Q: The target is a DUF1805 domain-containing protein from an unclassified Sporosarcina, with this sequence: MIDLKAIDIEGHIFFSALFELPKTTLIYVGNNKGYIMCSTLDIGQLNEKLEDSNVIAGIAVEVKTVDQLLEASLEAITYEAEELGIKKGMIGREALLKMV

The starting binder is this antibody Fv: VH: QVQLVQSGAEVKKPGSSVKVSCKVSGGTFKGFLYNWVRQAPGQGLEWMGRIYVSKGKANYAQKFQGRVTITADESTSTAYMELSSLRSEDTAVYYCARGSRFSNEEIWGQGTMVTVSS VL: DIQMTQSPSSLSASVGDRVTITCQASQDVYTNVNWYQHKPGKAPNLLISDASKLQTGVPSRFSGSGSGTHFTFTISSLQPEDIATYYCQHDEYHRPVTFGQGTKLEIK

Predicted complex (target, then binder):
Amino acid sequence: MIDLKAIDIEGHIFFSALFELPKTTLIYVGNNKGYIMCSTLDIGQLNEKLEDSNVIAGIAVEVKTVDQLLEASLEAITYEAEELGIKKGMIGREALLKMV
Amino acid sequence: QVQLVQSGAEVKKPGSSVKVSCKVSGGTFKGFLYNWVRQAPGQGLEWMGRIYVSKGKANYAQKFQGRVTITADESTSTAYMELSSLRSEDTAVYYCARGSRFSNEEIWGQGTMVTVSS
Amino acid sequence: DIQMTQSPSSLSASVGDRVTITCQASQDVYTNVNWYQHKPGKAPNLLISDASKLQTGVPSRFSGSGSGTHFTFTISSLQPEDIATYYCQHDEYHRPVTFGQGTKLEIK
């Protein structure tokens, strides 16, 4: 199943994507500036690709819904996300509001 | 297997500078951050600064701002820490450590003894 | 500036005892606190990351907990090889890293 929506957070528009596969769920919320996502992959496998990408991103783990992602603590953040004031451990909703 | 190999022990006079190297072997250099930590005799651990190799940026503890410079050479997979205007209280073991934003794995060098004496 | 206030500064305990060390951050640091073991002549050894995550190869008698400003490190059953100095550390990557002053652990 694929579910694509526009969502409003404090008057700011973000886009969510939820992709359900037989044994995994992929979840994204973002805008033209950056995003937060869930990952069922080992975060360490993303190390070099995310660090080199210059992307504003945060990652949470073990979430199954968009609402859970918005309330989850981010387990990893990119260098560029941190420059915006996003912090490791920040909840996803708060991190998205730093991208406006 | 990734190893961080530091340069050998040094004896320096007050007012001079020291530059300690930290070479990464058996693994990737770029895409990581490199911390410098020291311990003076009888003292606790003290963070000096770090460099984000892919970003070419370093930050420093307030105490060392203006005296420490941390750099990286991608061609030799080596990080450097230079401390200037040395004083006797800078006598310590200096460590480098590799970390990541995306894993909790951390790898330490063997340490470099720097002795500052007149 | 984040200050990490560690307690106690030294501790004597017997083999088999439960040992508890605490750390207070001067500001909310979420779960961004690490715990290190440091033995003379060796590099510091990361035991616990992100308040509670046990590092690979670290015995399960070591544990950590906490969030915000108050953090606890526990050895459930002290072993002779656990003689060391233990440090808490705050690390939020854009801020200067801060160690607590350390806790020297000795066997009675």

Where do they meet?

A: All structures and binding outcomes here are computational, predicted by a model rather than measured. HC and LC mark the binder's heavy and light chains, and numbering runs sequentially along each chain.

The site is rich in charged residues. HC CDR-H2 faces target Tyr79 and the acids around it, while CDR-H3 reaches target Asn47, Leu50, Glu51 and Thr78. The LC covers target Glu82 and the loop from Lys87 to Met90. Each round is compared with the incumbent, the best design so far.

Q: What does LC E92R do in CDR-L3?

A: It ranks lower, so the starting design stays. LC Glu92 only grazes target Glu82 and Lys87. Arginine reverses the charge and adds length, but the variant cannot be placed reliably on the target, so its contacts offer no explanation.

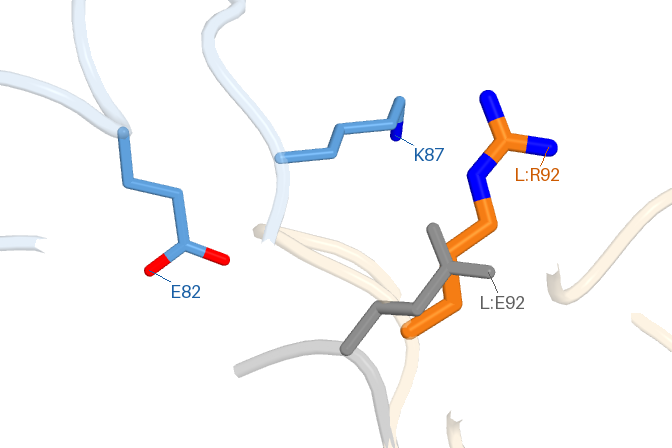
LC E92R is laid onto the earlier pose near target Glu82 and Lys87, with the old side chain gray, the new one orange and target residues blue. Throughout, dashed lines are the polar contacts of just the one model drawn; a bond that most other predictions lack is treated as absent in the text.

Q: And HC Y52E, in CDR-H2?

A: Predicted binding is about the same, and the incumbent stays. Both tyrosine and glutamate rest against target Tyr79, so that contact does not require a ring. However, glutamate brings negative charge near target Glu51 and Glu82, and the salt bridges from HC Lys57 to target Glu83 and HC Arg101 to target Glu51 disappear. Why this carries no clear cost is unexplained.

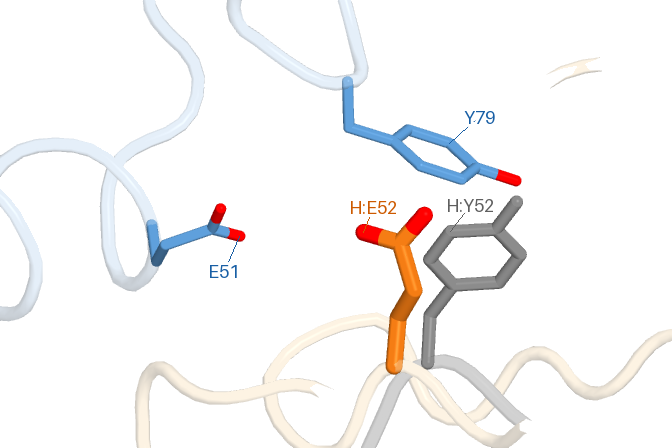
HC Y52E is shown with target Glu51 and Tyr79.

Q: What about HC R101L, in CDR-H3?

A: It is superior by the score and becomes the incumbent. HC Arg101 forms salt bridges with target Glu51 and Glu82 and lies against Thr78 and Tyr79. Leucine gives up the bridges and fits against target Glu51 and Tyr79, while LC Tyr93 gains a hydrogen bond to the backbone of target Ile77. A compact nonpolar side chain may suit this spot because burying a charge means stripping away water, a cost that salt bridges do not always repay.

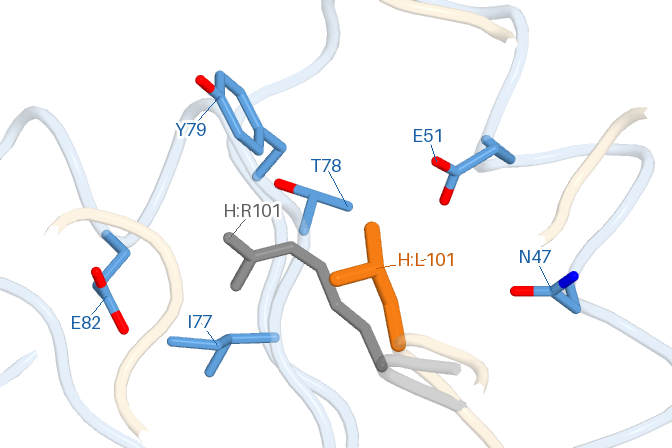
HC R101L is shown among target Glu51, Thr78, Tyr79 and Glu82.

Q: How does HC G31T + HC S100N + LC Y30L fare, across CDR-H1, CDR-H3 and CDR-L1?

A: It ranks about level and is not kept. HC Thr31 and Asn100 turn glancing contacts around target Asn47 into closer ones. Meanwhile, LC Tyr30 spans target Lys87, Gly89 and Met90 and hydrogen-bonds to target Glu94, whereas leucine retains only the Gly89 contact. Gains and losses may cancel, but the round does not separate them.

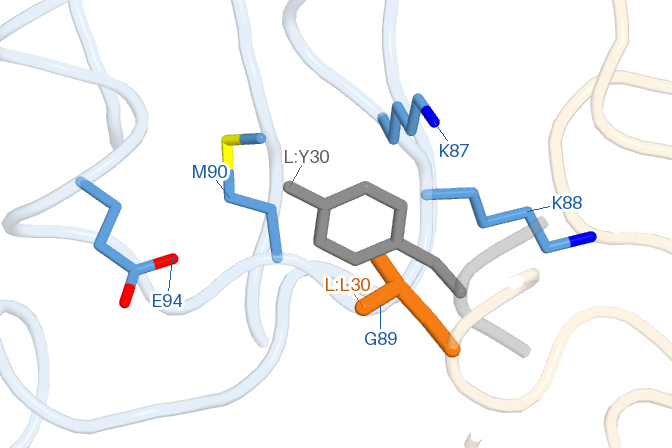
LC Y30L is shown beside target Lys87, Gly89, Met90 and Glu94.

Q: What happens with LC Y93H, in CDR-L3?

A: The modelled interaction gets weaker, so tyrosine stays. LC Tyr93 lies across target Ile77, Thr78, Tyr79 and Glu82 and hydrogen-bonds to the Ile77 backbone. Histidine bonds to target Glu82 but loses the rest of that surface. The larger ring's reach probably matters.

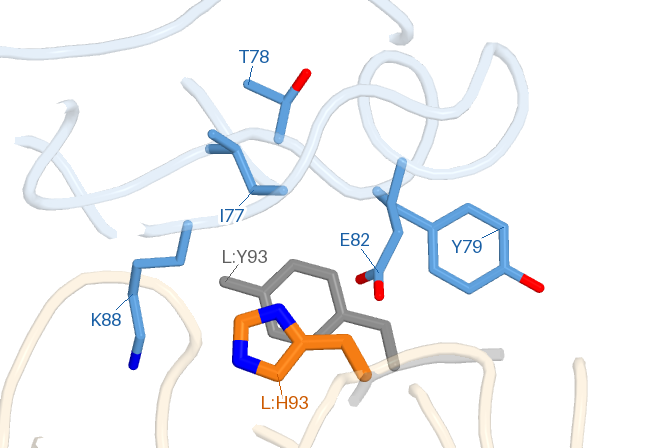
LC Y93H is shown with target Ile77, Thr78, Tyr79 and Glu82.

Q: And HC F102E, in CDR-H3?

A: Predicted binding is far weaker, and the substitution is dropped. HC Phe102 nestles against target Ile43, Asn47, Leu50, Ala76, Ile77 and Thr78, a largely nonpolar patch. Glutamate touches only target Asn47 and Glu48. The likely reason is that a carboxylate prefers water and cannot replace the hydrophobic burial of an aromatic ring.

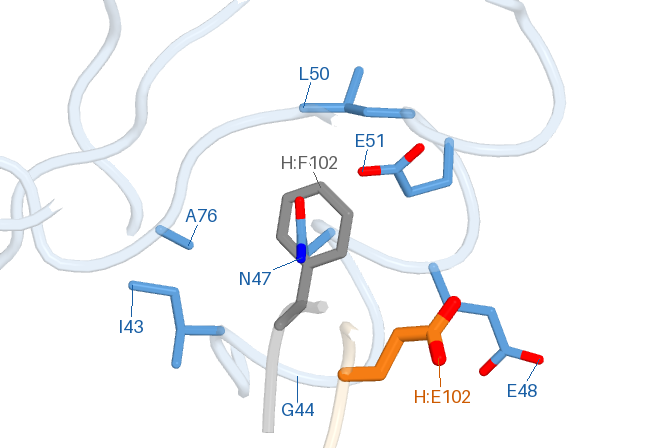
HC F102E is shown among target Ile43, Asn47, Glu48, Leu50 and Ala76.

Q: What comes of LC H94T, in CDR-L3?

A: It ranks higher and is carried forward with HC R101L. Like histidine, threonine contacts target Tyr79, Glu82 and Glu83 and hydrogen-bonds to Glu82 through both backbone and side chain. The hydrogen bond to target Tyr79 goes. A small hydroxyl side chain may fit this acidic helix more easily, though no added contact accounts for the gain.

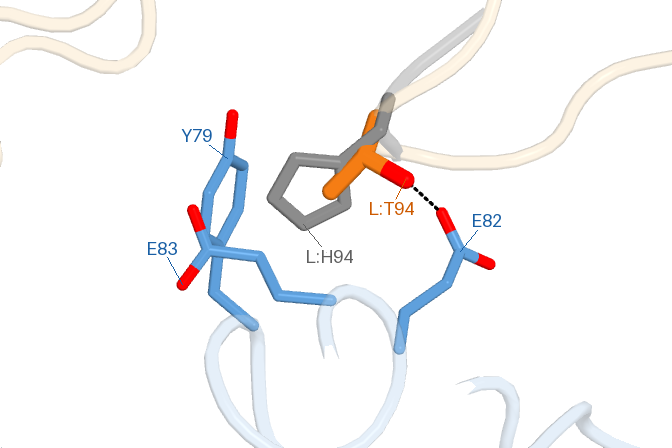
LC H94T is shown against target Tyr79, Glu82 and Glu83.

Q: How about LC D91H, in the same loop?

A: It is expected to help, and it joins the incumbent. LC Asp91 has no lasting contact with the target, and histidine merely brushes target Lys88. Elsewhere, HC Leu101 settles against target Tyr79 and LC Glu92 against target Glu82, while LC Tyr93 leaves target Ile77. The benefit may be indirect, through loop shape or less negative charge near an acidic surface.

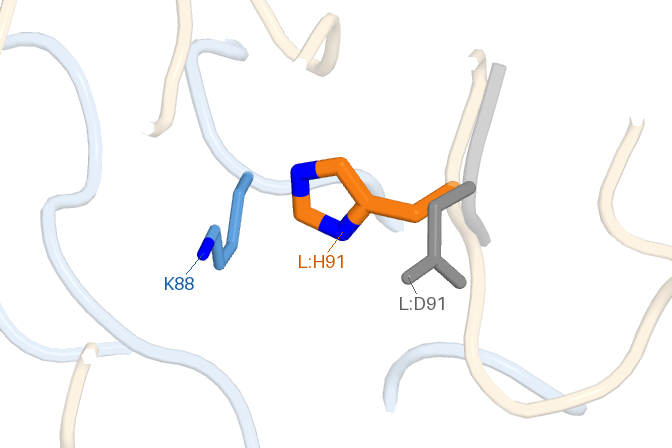
LC D91H is shown near target Lys88.

Q: What does LC D50E + E92S + Y93L do, spanning CDR-L2 and CDR-L3?

A: It is inferior by the score and is set aside. LC Asp50 has a salt bridge to target Lys88, which the longer glutamate loses. LC Ser92 trades a salt bridge with target Lys87 for a hydrogen bond to target Glu82. LC Leu93 keeps target Tyr79 and Glu82 but touches Ile77 in place of Lys88. A looser hold on the lysines is a plausible cause, though no single substitution can be blamed.

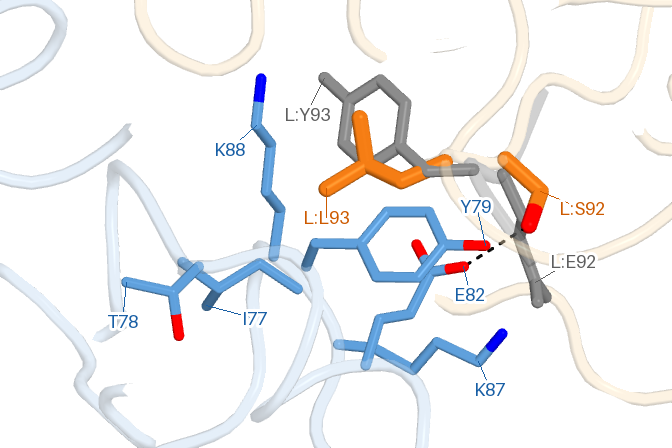
LC E92S + Y93L is shown with target Ile77, Tyr79, Glu82, Lys87 and Lys88.

Q: Back in CDR-H2, what about HC Y52S?

A: Predicted binding is weaker, so HC Tyr52 remains. Serine still touches target Tyr79, and HC Lys55 gains contact with that ring, so the contacts do not explain the drop. Since glutamate is tolerated here, serine may simply be too short to cover enough surface.

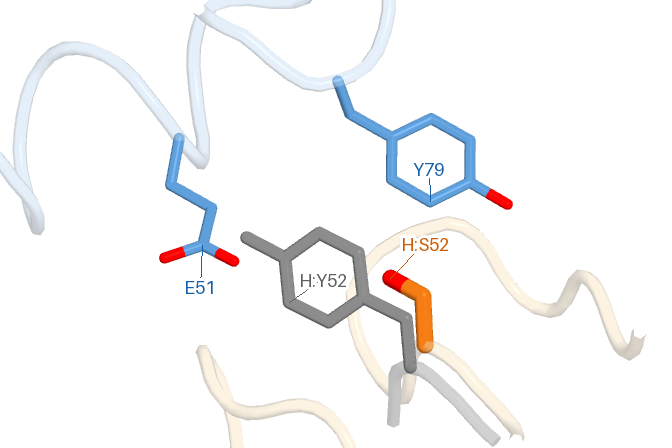
HC Y52S is shown beside target Glu51 and Tyr79.

Q: And LC R95L, in CDR-L3?

A: It is expected to hurt and is not adopted. LC Arg95 sits near the like charge of target Lys87, while leucine only skims target Glu82 and Lys87. Removing an apparent repulsion is therefore no guarantee of a gain. Arginine might support the loop or complement the site's overall acidity, but the contacts leave that open.

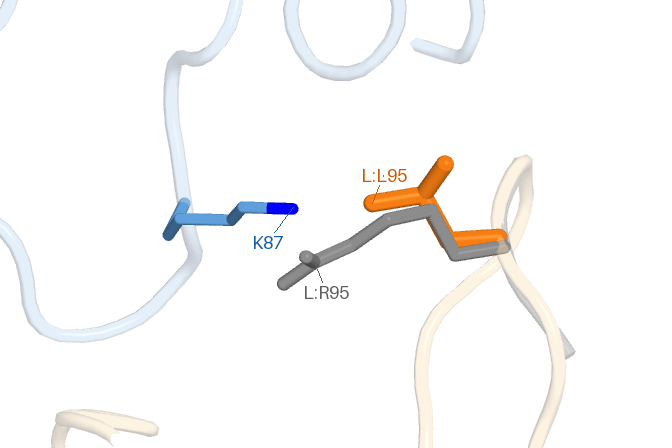
LC R95L is shown near target Lys87.

Q: What is the effect of HC G31N, in CDR-H1?

A: The ranking hardly moves, and glycine stays. The backbone of HC Gly31 hydrogen-bonds to target Glu51. With asparagine, that bond goes to target Asn47 instead, and the residue leans on target Glu51. This looks like an even exchange.

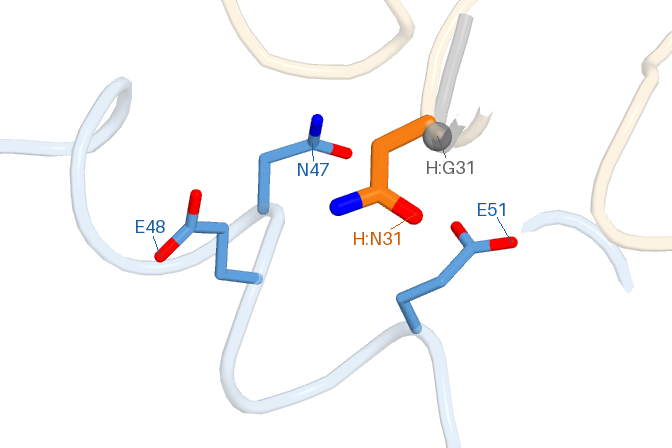
HC G31N is shown with target Asn47, Glu48 and Glu51.

Q: And HC A58R, in CDR-H2?

A: It is about equal by the score, so the incumbent holds. Neither alanine nor arginine keeps in touch with the target, which probably explains the indifference. HC Lys55 gains contact with target Tyr79, to no evident benefit.

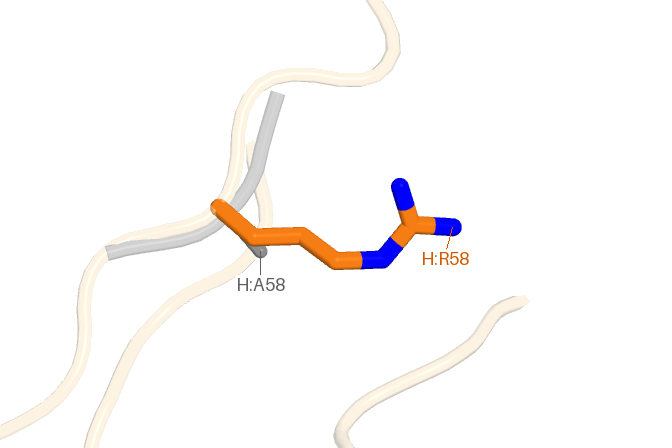
HC A58R is shown with no target residue close enough to draw.

Q: How does LC E92Q fare, in CDR-L3?

A: The modelled interaction is essentially unchanged, and glutamate is retained. LC Glu92 forms a salt bridge with target Lys87 but also presses against the negative charge of target Glu82. Neutral glutamine hydrogen-bonds to target Lys87, perhaps shedding attraction and repulsion in similar measure.

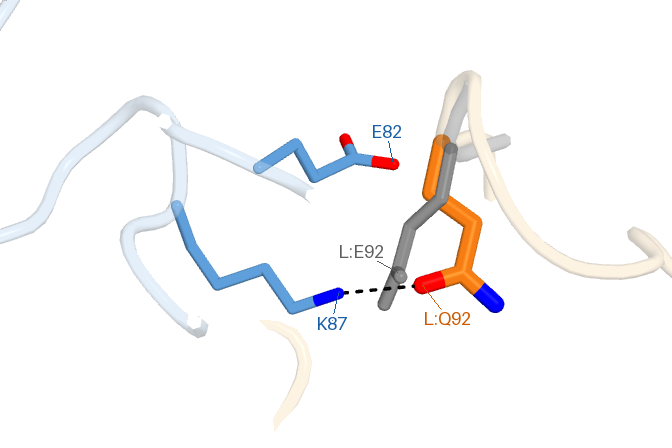
LC E92Q is shown with target Glu82 and Lys87.

Q: What about LC D50W + H91E + T94N, in CDR-L2 and CDR-L3?

A: It ranks far lower and is discarded. No dependable pose emerges, so the new contacts are unknown. Tryptophan removes the acid that pairs with target Lys88, glutamate returns negative charge to LC position 91, and asparagine replaces the threonine bonded to target Glu82. Any of these could contribute.

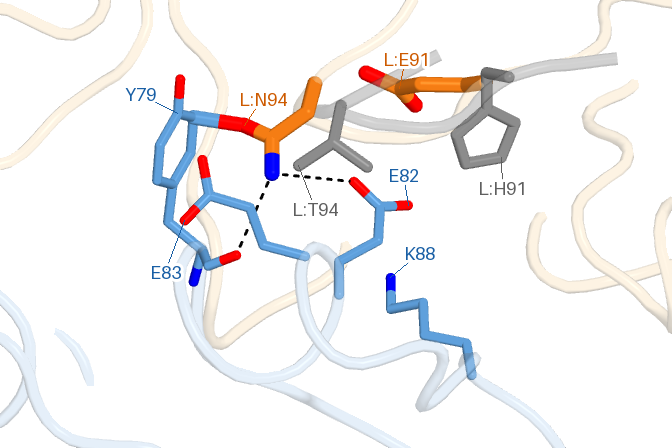
LC H91E + T94N is shown with target Tyr79, Glu82, Glu83 and Lys88.

Q: And HC S100K + LC T31V + LC Q55L, in CDR-H3, CDR-L1 and CDR-L2?

A: Predicted binding is stronger, and the whole set is kept. HC Ser100 scarcely reaches target Asn47, whereas lysine lies against target Glu51, a suitable charge match although no salt bridge appears. LC Thr31 grazes target Gly89, whereas valine sits against both Lys88 and Gly89. LC position 55 has no persistent target contact either way. HC Leu101 also gains contact with target Thr78. Closer packing by both chains may explain the gain, but the credit cannot be divided.

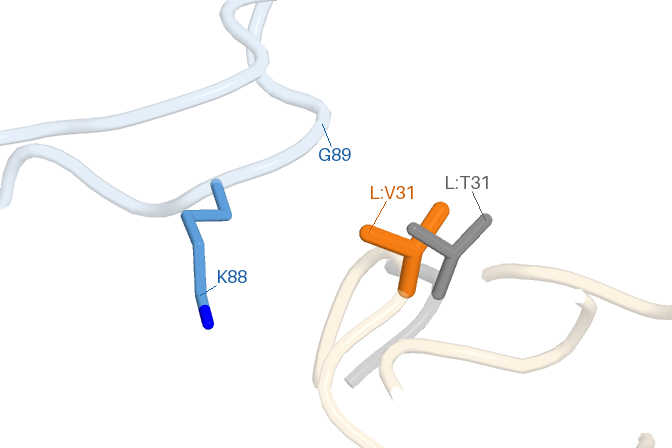
LC T31V is shown beside target Lys88 and Gly89.

Q: Which design is best overall?

A: The one carrying HC S100K + R101L and LC T31V + Q55L + D91H + H94T. It ranks far higher than the start, and its interface is predicted with confidence. Its sequence is: VH: QVQLVQSGAEVKKPGSSVKVSCKVSGGTFKGFLYNWVRQAPGQGLEWMGRIYVSKGKANYAQKFQGRVTITADESTSTAYMELSSLRSEDTAVYYCARGKLFSNEEIWGQGTMVTVSS VL: DIQMTQSPSSLSASVGDRVTITCQASQDVYVNVNWYQHKPGKAPNLLISDASKLLTGVPSRFSGSGSGTHFTFTISSLQPEDIATYYCQHHEYTRPVTFGQGTKLEIK

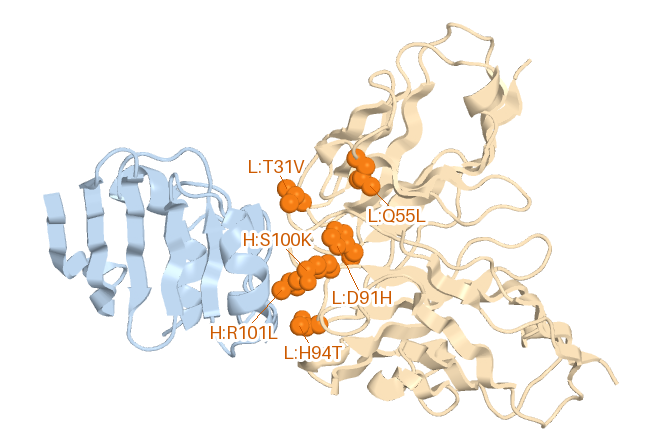
The whole final complex is shown with the target pale blue, the binder pale orange and side chains that differ from the start as orange spheres.

Q: So what does this target want from a binder?

A: The predictions favor a nonpolar center in CDR-H3, with HC Phe102 on the patch around target Leu50, Ala76 and Ile77, and HC Leu101 against target Thr78 and Tyr79. Around target Tyr79, they favor a large ring at LC Tyr93 and something bigger than serine at HC position 52. Threonine at LC position 94 suits target Glu82, and histidine is preferred to aspartate at LC position 91.

Complementary charges surround that center in the best model. HC Lys55 and Lys57 pair with target Glu80 and Glu83, LC Lys53 with target Glu75, and LC Asp50 with target Lys88. LC Tyr30 and Val31 cover the target's Gly89 loop, and HC Lys100 meets target Glu51, though none of these residues is varied alone.

The predictions argue most clearly against an acid at HC position 102, and also against arginine at LC position 92, histidine at LC position 93 and leucine at LC position 95. Both combinations that replace LC Asp50 rank lower, so keeping it is the cautious choice. There appears to be more freedom at HC positions 31 and 58, and LC position 92 accepts glutamine.